# Side-chain requirements for a minibinder against a Haliscomenobacter YbjN domain

The chemical problem at this site on the YbjN domain-containing protein from Haliscomenobacter was one of mixed surfaces. Aromatic and aliphatic side chains lay among basic residues and loops with exposed backbone, so a binder had to cover nonpolar patches while satisfying the polar groups beside them. All structures and changes in binding described here were computed, and none was measured.

Target sequence: MENTQNPSHPADVQYNKVVEMVHCYAESVGLDRHTVYNAEKLYWTWTKGSATIQIVIHKLNYDNGTRRDFIRIFAPIMDVPATNQLLGFYRRLLELNDEKFGIKFTLLPNANKVWATFERDIKGIDFNELSTFISDFEHWADTMDDQLKGQFPNLN

Starting 93-residue binder: MSLVEKLKKQFEKIKNNPSKYSFSDYLWLRDLIVLAIVLTQEELKKNKGDGKKAKELKKKLKELKKLLKKVEKEMEKLGDSEEEIVDFVVDGQ

Co-folded model of the target and the binder:
């Protein structure tokens, strides 16, 4: 639908809607949008149990001139353990990536740490979809560090 | 050259040549040292009844654990903090 003042870029309409949806999600779980949103860096951070959740919306410009915006949710999970089952640990992360929807376990650069991430094109998402995948991500990020630490303890 | 000596040499090579090596090289080395510790522990378990061999393996294990701590200390100095990783990700890098 067009209005009397066309947006400067069509993707900005959905971008701004999703920003408001993330704010609304945070408020729905009892957080203050002004506390959890970093307006200078344009991202959110808050805690869910043991997990520190960060959310950013990237505006990606492709070589062909198209723009796609992606929401990324990410959280630190645990250090890579010095375990007698180190190869099994890496295999278990790959297995979890198959088993769990809406989350993946990865190694981000320059750290000896497992991170959980989730990325989604924001085109066409609504609040119910967004609420679901943030809530699902939070659940797994909050619960997986204890499970993995218990299965792969550091060497004595 | 022994495995312990090879791992020590690799550590010194990475540490002394920061323009040629990245943090990923420390990560690889750390994982190799962990695997060497595991293999040495298994070999010690198999040689409990050979006092001379057990003594050698215990010495090797001590050296490997000491090297692991040195490597991990360098990684703490050089690695990105959680704040730095968040900044990297939110900036699109």
């Amino acid at each position: 639908m067009e209005n009397t003042q066309n947006p400067s870029h069509p993707a900005d309409v959905q971008y701004n809607k999703v920003v408001e949806m993330v704010h609304c999600y945070a408020e729905s779980v009892g957080l203050d949008r002004h506390t959890v949103y970093n307006a200078e860096k344009l991202y959110w951070t808050w805690t869910k149990g043991s997990a520190t959740i960060q959310i950013v919306i990237h505006k990606l410009n492709y070589d062909n001139g198209t723009r796609r915006d992606f929401i990324r949710i990410f959280a630190p999970i645990m250090d890579v353990p010095a375990t007698n089952q180190l190869l099994g640990f890496y295999r278990r992360l790959l297995e979890l990536n198959d088993e769990k929807f809406g989350i993946k376990f990865t190694l981000l650069p320059n750290a000896n740490k497992v991170w959980a991430t989730f990325e989604r094109d924001i085109k066409g998402i609504d609040f119910n979809e967004l609420s679901t995948f943030i809530s699902d991500f939070e659940h797994w990020a909050d619960t997986m560090d204890d499970q993995l630490k218990g299965q792969f303890p550091n060497l004595n | 050259m022994s495995l312990v000596e090879k791992l020590k040499k690799q550590f010194e090579k990475i540490k002394n040549n920061p323009s040629k090596y990245s943090f990923s090289d420390y990560l690889w080395l750390r994982d190799l040292i962990v695997l060497a510790i595991v293999l040495t522990q298994e070999e010690l378990k198999k040689n409990k009844g050979d006092g001379k061999k057990a003594k050698e393996l215990k010495k090797k294990l001590k050296e490997l654990k000491k090297l692991l701590k040195k490597v991990e200390k360098e990684m703490e100095k050089l690695g990105d903090s959680e704040e730095e990783i968040v900044d990297f990700v939110v900036d699109g890098q």

The binder's second helix initially lay against target loops and the helical residues Leu86 and Tyr90, while its fourth helix met the target's strands. Each candidate was made from the incumbent, the best design up to that point, and compared with it.

## 1. p.Asp31Glu

Predicted affinity decreased with p.Asp31Glu, which was discarded. In the binder's second helix, Asp31 had rested against target Leu86 and Tyr90 and hydrogen-bonded to the tyrosine. Glutamate kept the charge but added a methylene, possibly carrying the carboxylate past its partner. The complex could not be modelled confidently enough to check this.

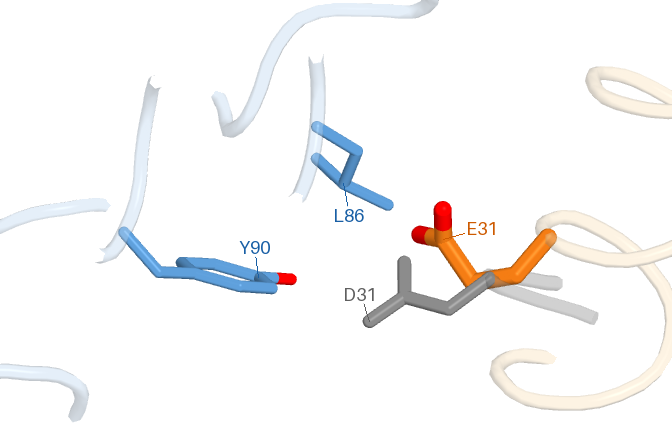
Binder p.Asp31Glu near target Leu86 and Tyr90, with the old side chain gray, the new one orange and target residues blue. Dashes in these pictures mark polar contacts in a single prediction; some don't hold up in repeat predictions, and the text doesn't count them.

## 2. p.Val34Thr + p.Ile85Val

The pair p.Val34Thr + p.Ile85Val caused a large predicted loss and was dropped. Binder Val34, in the second helix, had covered target Ala82 and Leu86, and binder Ile85, in the fourth, had met target Leu108 and Trp115. No reliable arrangement emerged for the candidate. Adding a hydroxyl at one nonpolar patch or removing carbon from the other could have been responsible.

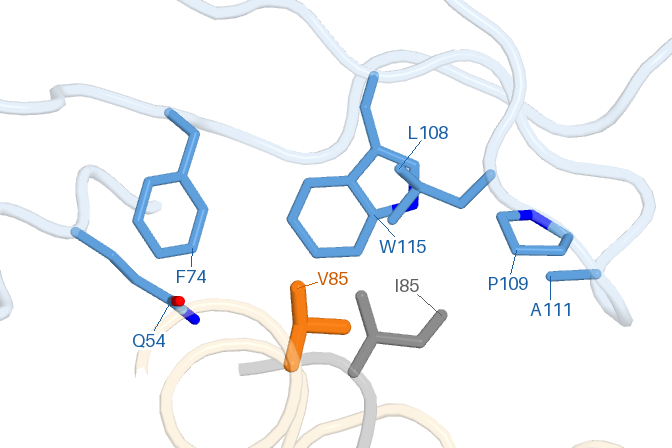
Binder p.Ile85Val near target Leu108 and Trp115.

## 3. p.Met75Ser + p.Val90Met

Together, p.Met75Ser + p.Val90Met were predicted to be very harmful, and neither was kept. Met75, in the binder's third helix, had touched target Asn112, while Val90, in its fourth, had sat on target Tyr43 and Val56. Serine offered less reach and methionine exchanged a compact branch for a flexible chain, but the binder's placement was too uncertain to blame either.

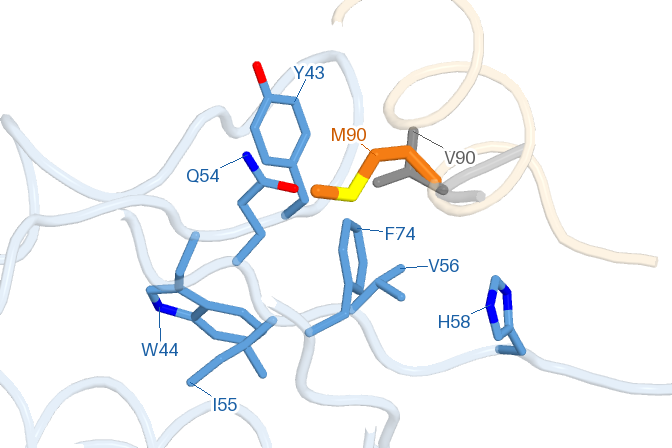
Binder p.Val90Met near target Tyr43 and Val56.

## 4. p.Val90Ile

With p.Val90Ile, predicted affinity increased and the candidate became the incumbent. The binder side chain stayed on target Tyr43, while its other contact shifted from target Val56 to Lys41. Isoleucine preserved the β-branch, and its additional carbon may have helped it reach the lysine's aliphatic stem.

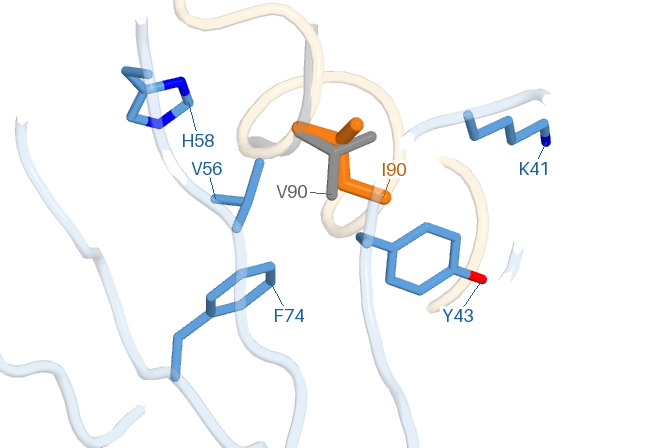
Binder p.Val90Ile near target Lys41, Tyr43 and Val56.

## 5. p.Phe23Tyr + p.Asp31Ile

Predicted affinity decreased sharply for p.Phe23Tyr + p.Asp31Ile, so the incumbent stood. In the binder's second helix, Tyr23 retained the phenylalanine's contacts with target Asn110 and Ala111 and added a hydrogen bond to the Asn112 backbone. Binder Ile31, however, lost the bond to target Tyr90 and only grazed Leu86, and binder Arg30 released the target's Pro81 backbone. Removal of the carboxylate seemed the likelier cause, although it was not isolated.

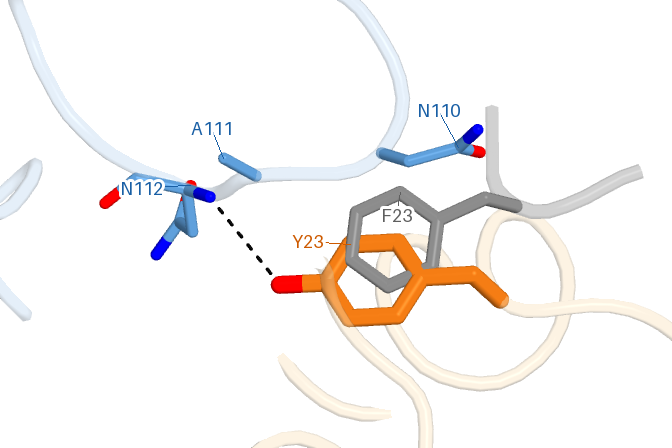
Binder p.Phe23Tyr near target Asn110, Ala111 and Asn112.

## 6. p.Val34Ala

A large predicted loss followed p.Val34Ala, which was rejected. Alanine lacked the methyl branches with which binder Val34 had covered target Ala82 and Leu86. Although the resulting complex was uncertain, this single mutation suggested that the patch needed nonpolar bulk.

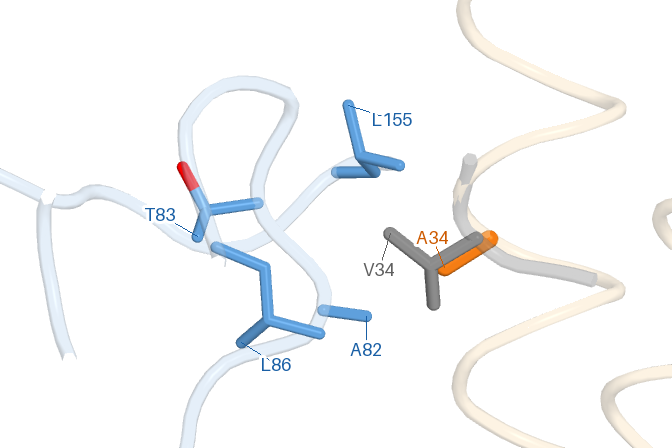
Binder p.Val34Ala near target Ala82 and Leu86.

## 7. p.Asp80Glu + p.Phe88Arg

The combination p.Asp80Glu + p.Phe88Arg was predicted to be helpful and was carried forward. Binder loop residue 80 kept its packing and its backbone-to-backbone hydrogen bond with target Asn110. In the binder's fourth helix, Phe88 had made no persistent contact, whereas Arg88 hydrogen-bonded to the backbone of target Pro109. A long donor side chain suited an exposed carbonyl, though either mutation might have contributed.

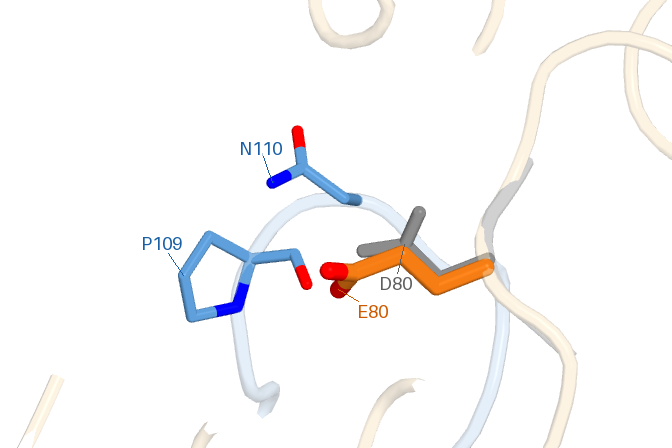
Binder p.Asp80Glu near target Pro109 and Asn110.

## 8. p.Arg88Met

Predicted affinity decreased with p.Arg88Met, and the arginine was retained. Binder Met88 was long but had no side-chain donor, and it neither bonded to target Pro109 nor found another lasting contact. This supported a role for the guanidinium group beyond length alone.

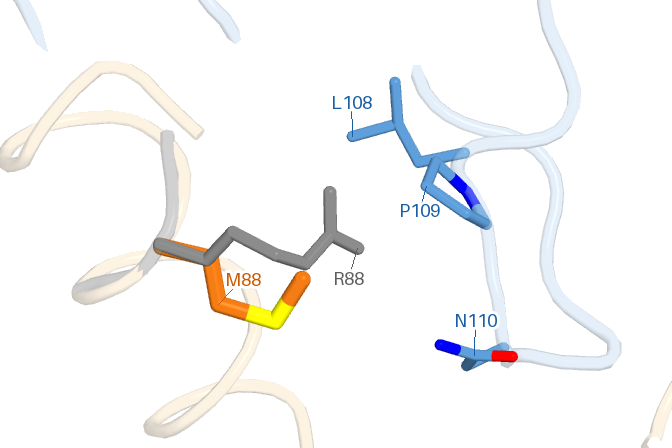
Binder p.Arg88Met near target Leu108, Pro109 and Asn110.

## 9. p.Phe23Leu

The mutation p.Phe23Leu was predicted to be harmful and was set aside. Binder Leu23 still touched target Asn110 but no longer reached Ala111. Binder Glu80 also lost its hold on target Asn110, and Lys65, in the binder's third helix, lost its bond to the target's Asn156 backbone. The broad aromatic ring may have helped seat the binder against the loop.

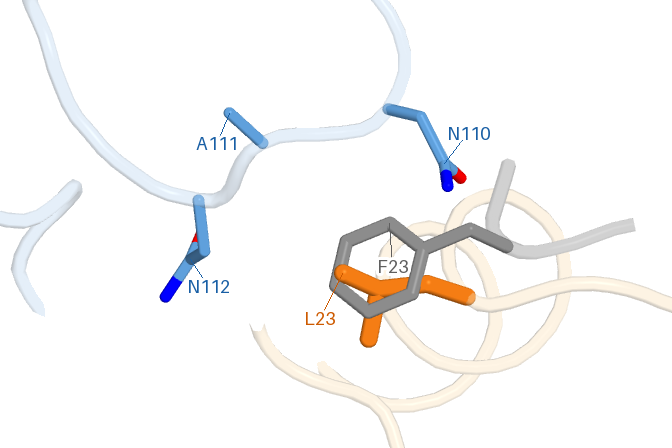
Binder p.Phe23Leu near target Asn110 and Ala111.

## 10. p.Arg30Asp + p.Ile90Leu

For p.Arg30Asp + p.Ile90Leu the predicted loss was large, and both were abandoned. Arg30, in the binder's second helix, had bonded to the backbone of target Val80 and Pro81 and lain against Ala82. Short, anionic aspartate was poorly suited to those carbonyls and made no stable contact.

Binder Leu90 kept target Lys41, Tyr43 and Val56 but missed Phe74, which isoleucine touched in this incumbent's model. Binder Ile37 and Lys65 also parted from target Leu155 and Asn156, respectively. Position 30 showed the greater local change, but the effects were not separable.

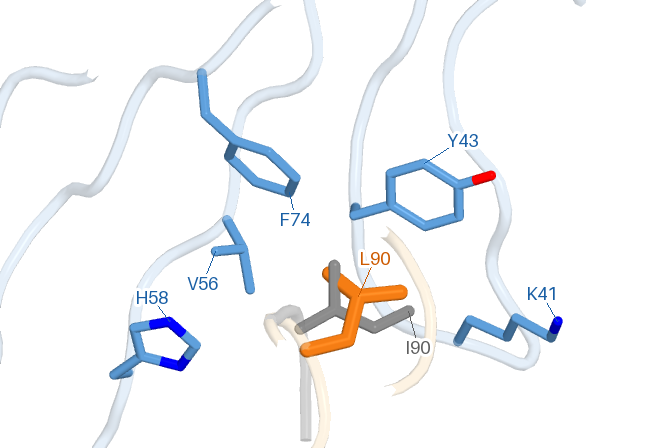
Binder p.Ile90Leu near target Lys41, Tyr43, Val56 and Phe74.

## 11. p.Glu82Asp + p.Val89Ile

A predicted gain made p.Glu82Asp + p.Val89Ile the new incumbent. Both lay in the binder's fourth helix. Asp82 preserved the salt bridge to target Lys113, with its packing shifting from target Pro76 to Trp115. Binder Ile89, like valine, lay on target Arg72 and Phe74 and bonded through its backbone to His58. A shorter acid or a fuller hydrophobic side chain could have improved the fit.

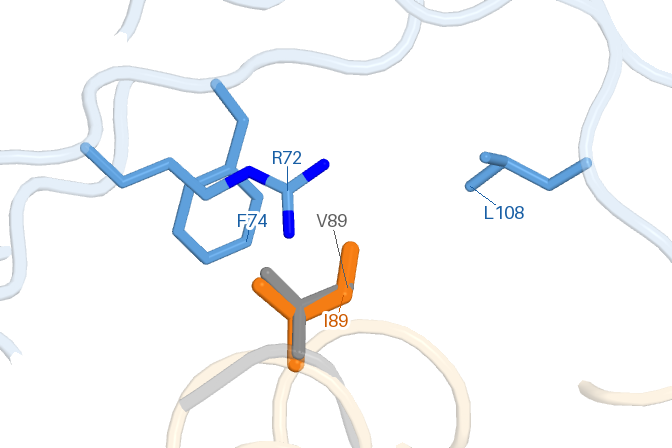
Binder p.Val89Ile near target Arg72 and Phe74.

## 12. p.Glu80Ala

Truncation by p.Glu80Ala decreased predicted affinity and was not adopted. Binder Ala80 kept the backbone hydrogen bond to target Asn110 but lost the packing against it, suggesting that the side chain mattered too. Binder Arg88 regained its bond to target Pro109, absent from this incumbent's model, and packed there, without offsetting the loss.

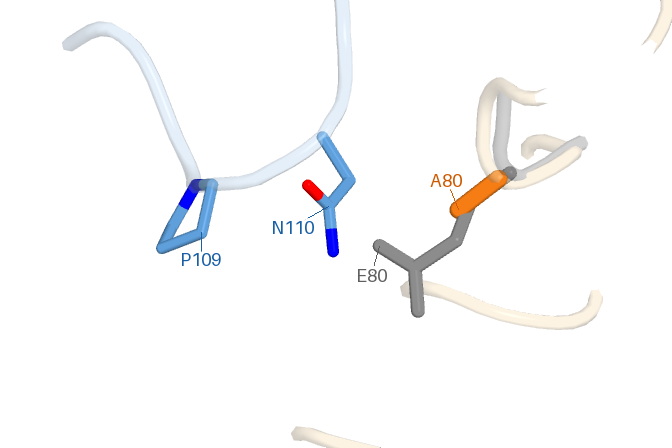
Binder p.Glu80Ala near target Pro109 and Asn110.

## 13. p.Arg30Leu

The incumbent also outlasted p.Arg30Leu, a predicted loss. Binder Leu30 gave up the arginine's contacts with target Val80, Pro81 and Ala82 and merely brushed Asn112. Binder Lys65 and Met75 lost target Asn156 and Asn112, respectively. Leucine apparently neither supplied hydrogen bonds nor reached far enough to replace them with packing.

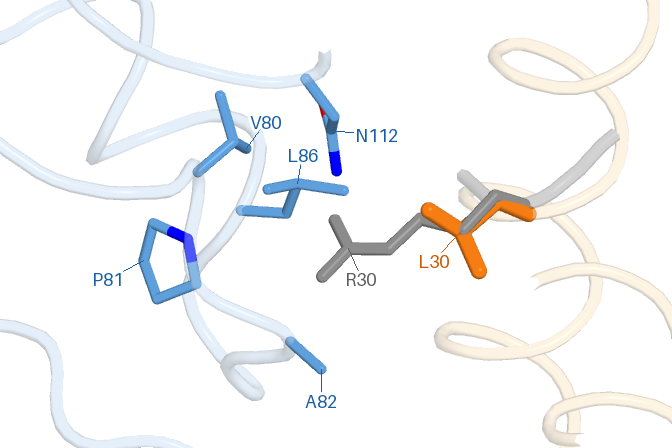
Binder p.Arg30Leu near target Val80, Pro81, Ala82 and Asn112.

## 14. p.Arg30Trp

Predicted affinity increased with p.Arg30Trp, which joined the incumbent. Binder Trp30 also gave up the hydrogen bonds to the target backbone, but spread across target Val80, Pro81, Ala82 and Leu86, while binder Arg88 again bonded to target Pro109. Positive charge was thus dispensable at position 30. The broad indole probably covered nonpolar surface that leucine could not span.

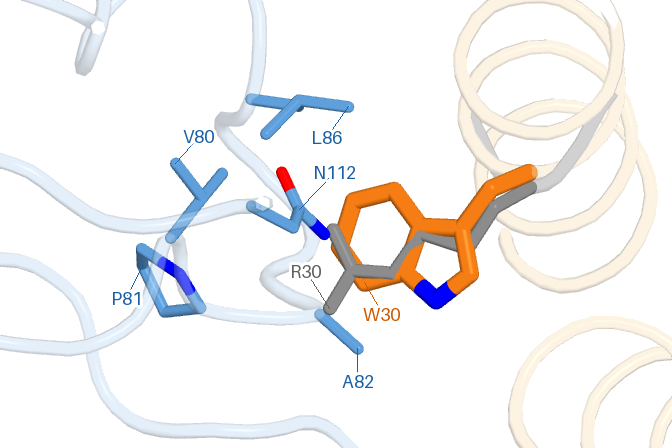
Binder p.Arg30Trp near target Val80, Pro81, Ala82 and Leu86.

## 15. p.Ile90Val

The reversion p.Ile90Val was predicted to be harmless but offered no advantage, so isoleucine stayed. Either binder residue touched target Lys41, Tyr43 and Val56, and with valine, binder Glu80 gained a hydrogen bond to target Asn110. Isoleucine's earlier benefit may have depended on the surrounding sequence, since valine now reached the lysine too.

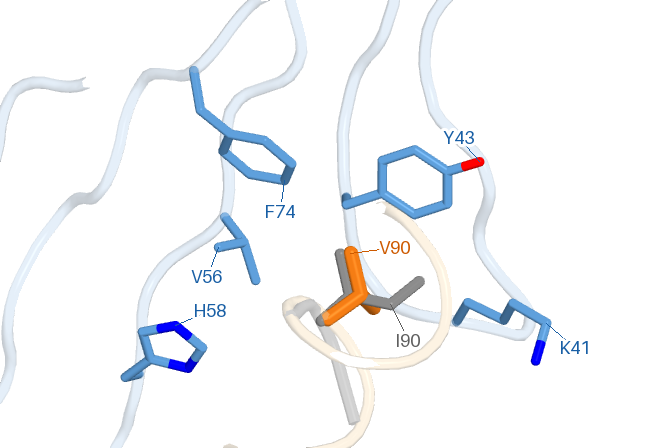
Binder p.Ile90Val near target Lys41, Tyr43 and Val56.

## 16. p.Gly92Ala

Predicted affinity was essentially unchanged by p.Gly92Ala, and glycine was kept. At the end of the binder's fourth helix, both residues only skimmed target His58, so the added methyl seemingly had little to engage.

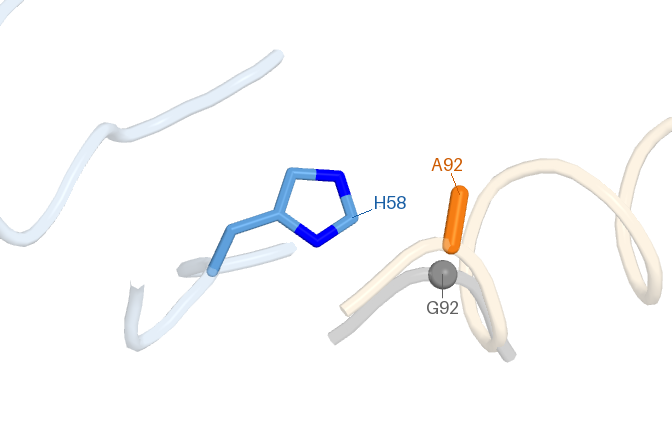
Binder p.Gly92Ala near target His58.

## The resulting design and the preferences of the site

Candidate 14 was the best overall, with a large predicted gain over the start and a confidently modelled interface. It carried p.Arg30Trp + p.Asp80Glu + p.Glu82Asp + p.Phe88Arg + p.Val89Ile + p.Val90Ile.

Final sequence: MSLVEKLKKQFEKIKNNPSKYSFSDYLWLWDLIVLAIVLTQEELKKNKGDGKKAKELKKKLKELKKLLKKVEKEMEKLGESDEEIVDRIIDGQ

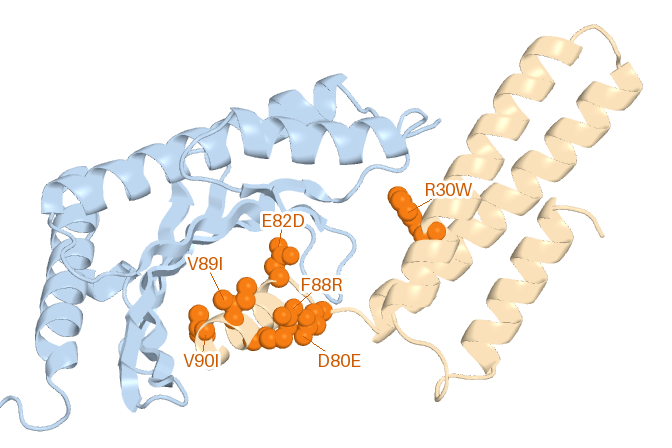
The final complex, with the target pale blue, the binder pale orange and side chains differing from the start as orange spheres.

On the binder's second helix, the predictions favored an aromatic ring at 23 against target Asn110 and Ala111, tryptophan at 30 across target Val80 to Ala82 and Leu86, aspartate at 31 for target Tyr90, and valine at 34 on target Ala82 and Leu86. In the binder's loop, they favored glutamate at 80 beside target Asn110.

On the binder's fourth helix, the favored designs placed an acid at 82 against target Lys113 and arginine at 88 toward the target's Pro109 backbone, although that bond was intermittent. Branched nonpolar residues at 85, 86, 89 and 90 covered the target's strands around Trp115, Phe74 and Tyr43, with valine and isoleucine ultimately equivalent at 90.

The predictions argued against leucine at binder positions 23 or 30, alanine at 34 or 80, a longer acid at 31 and methionine at 88. Overall, they favored side chains broad enough to cover the target's nonpolar patches, with polar groups sized to meet their partners.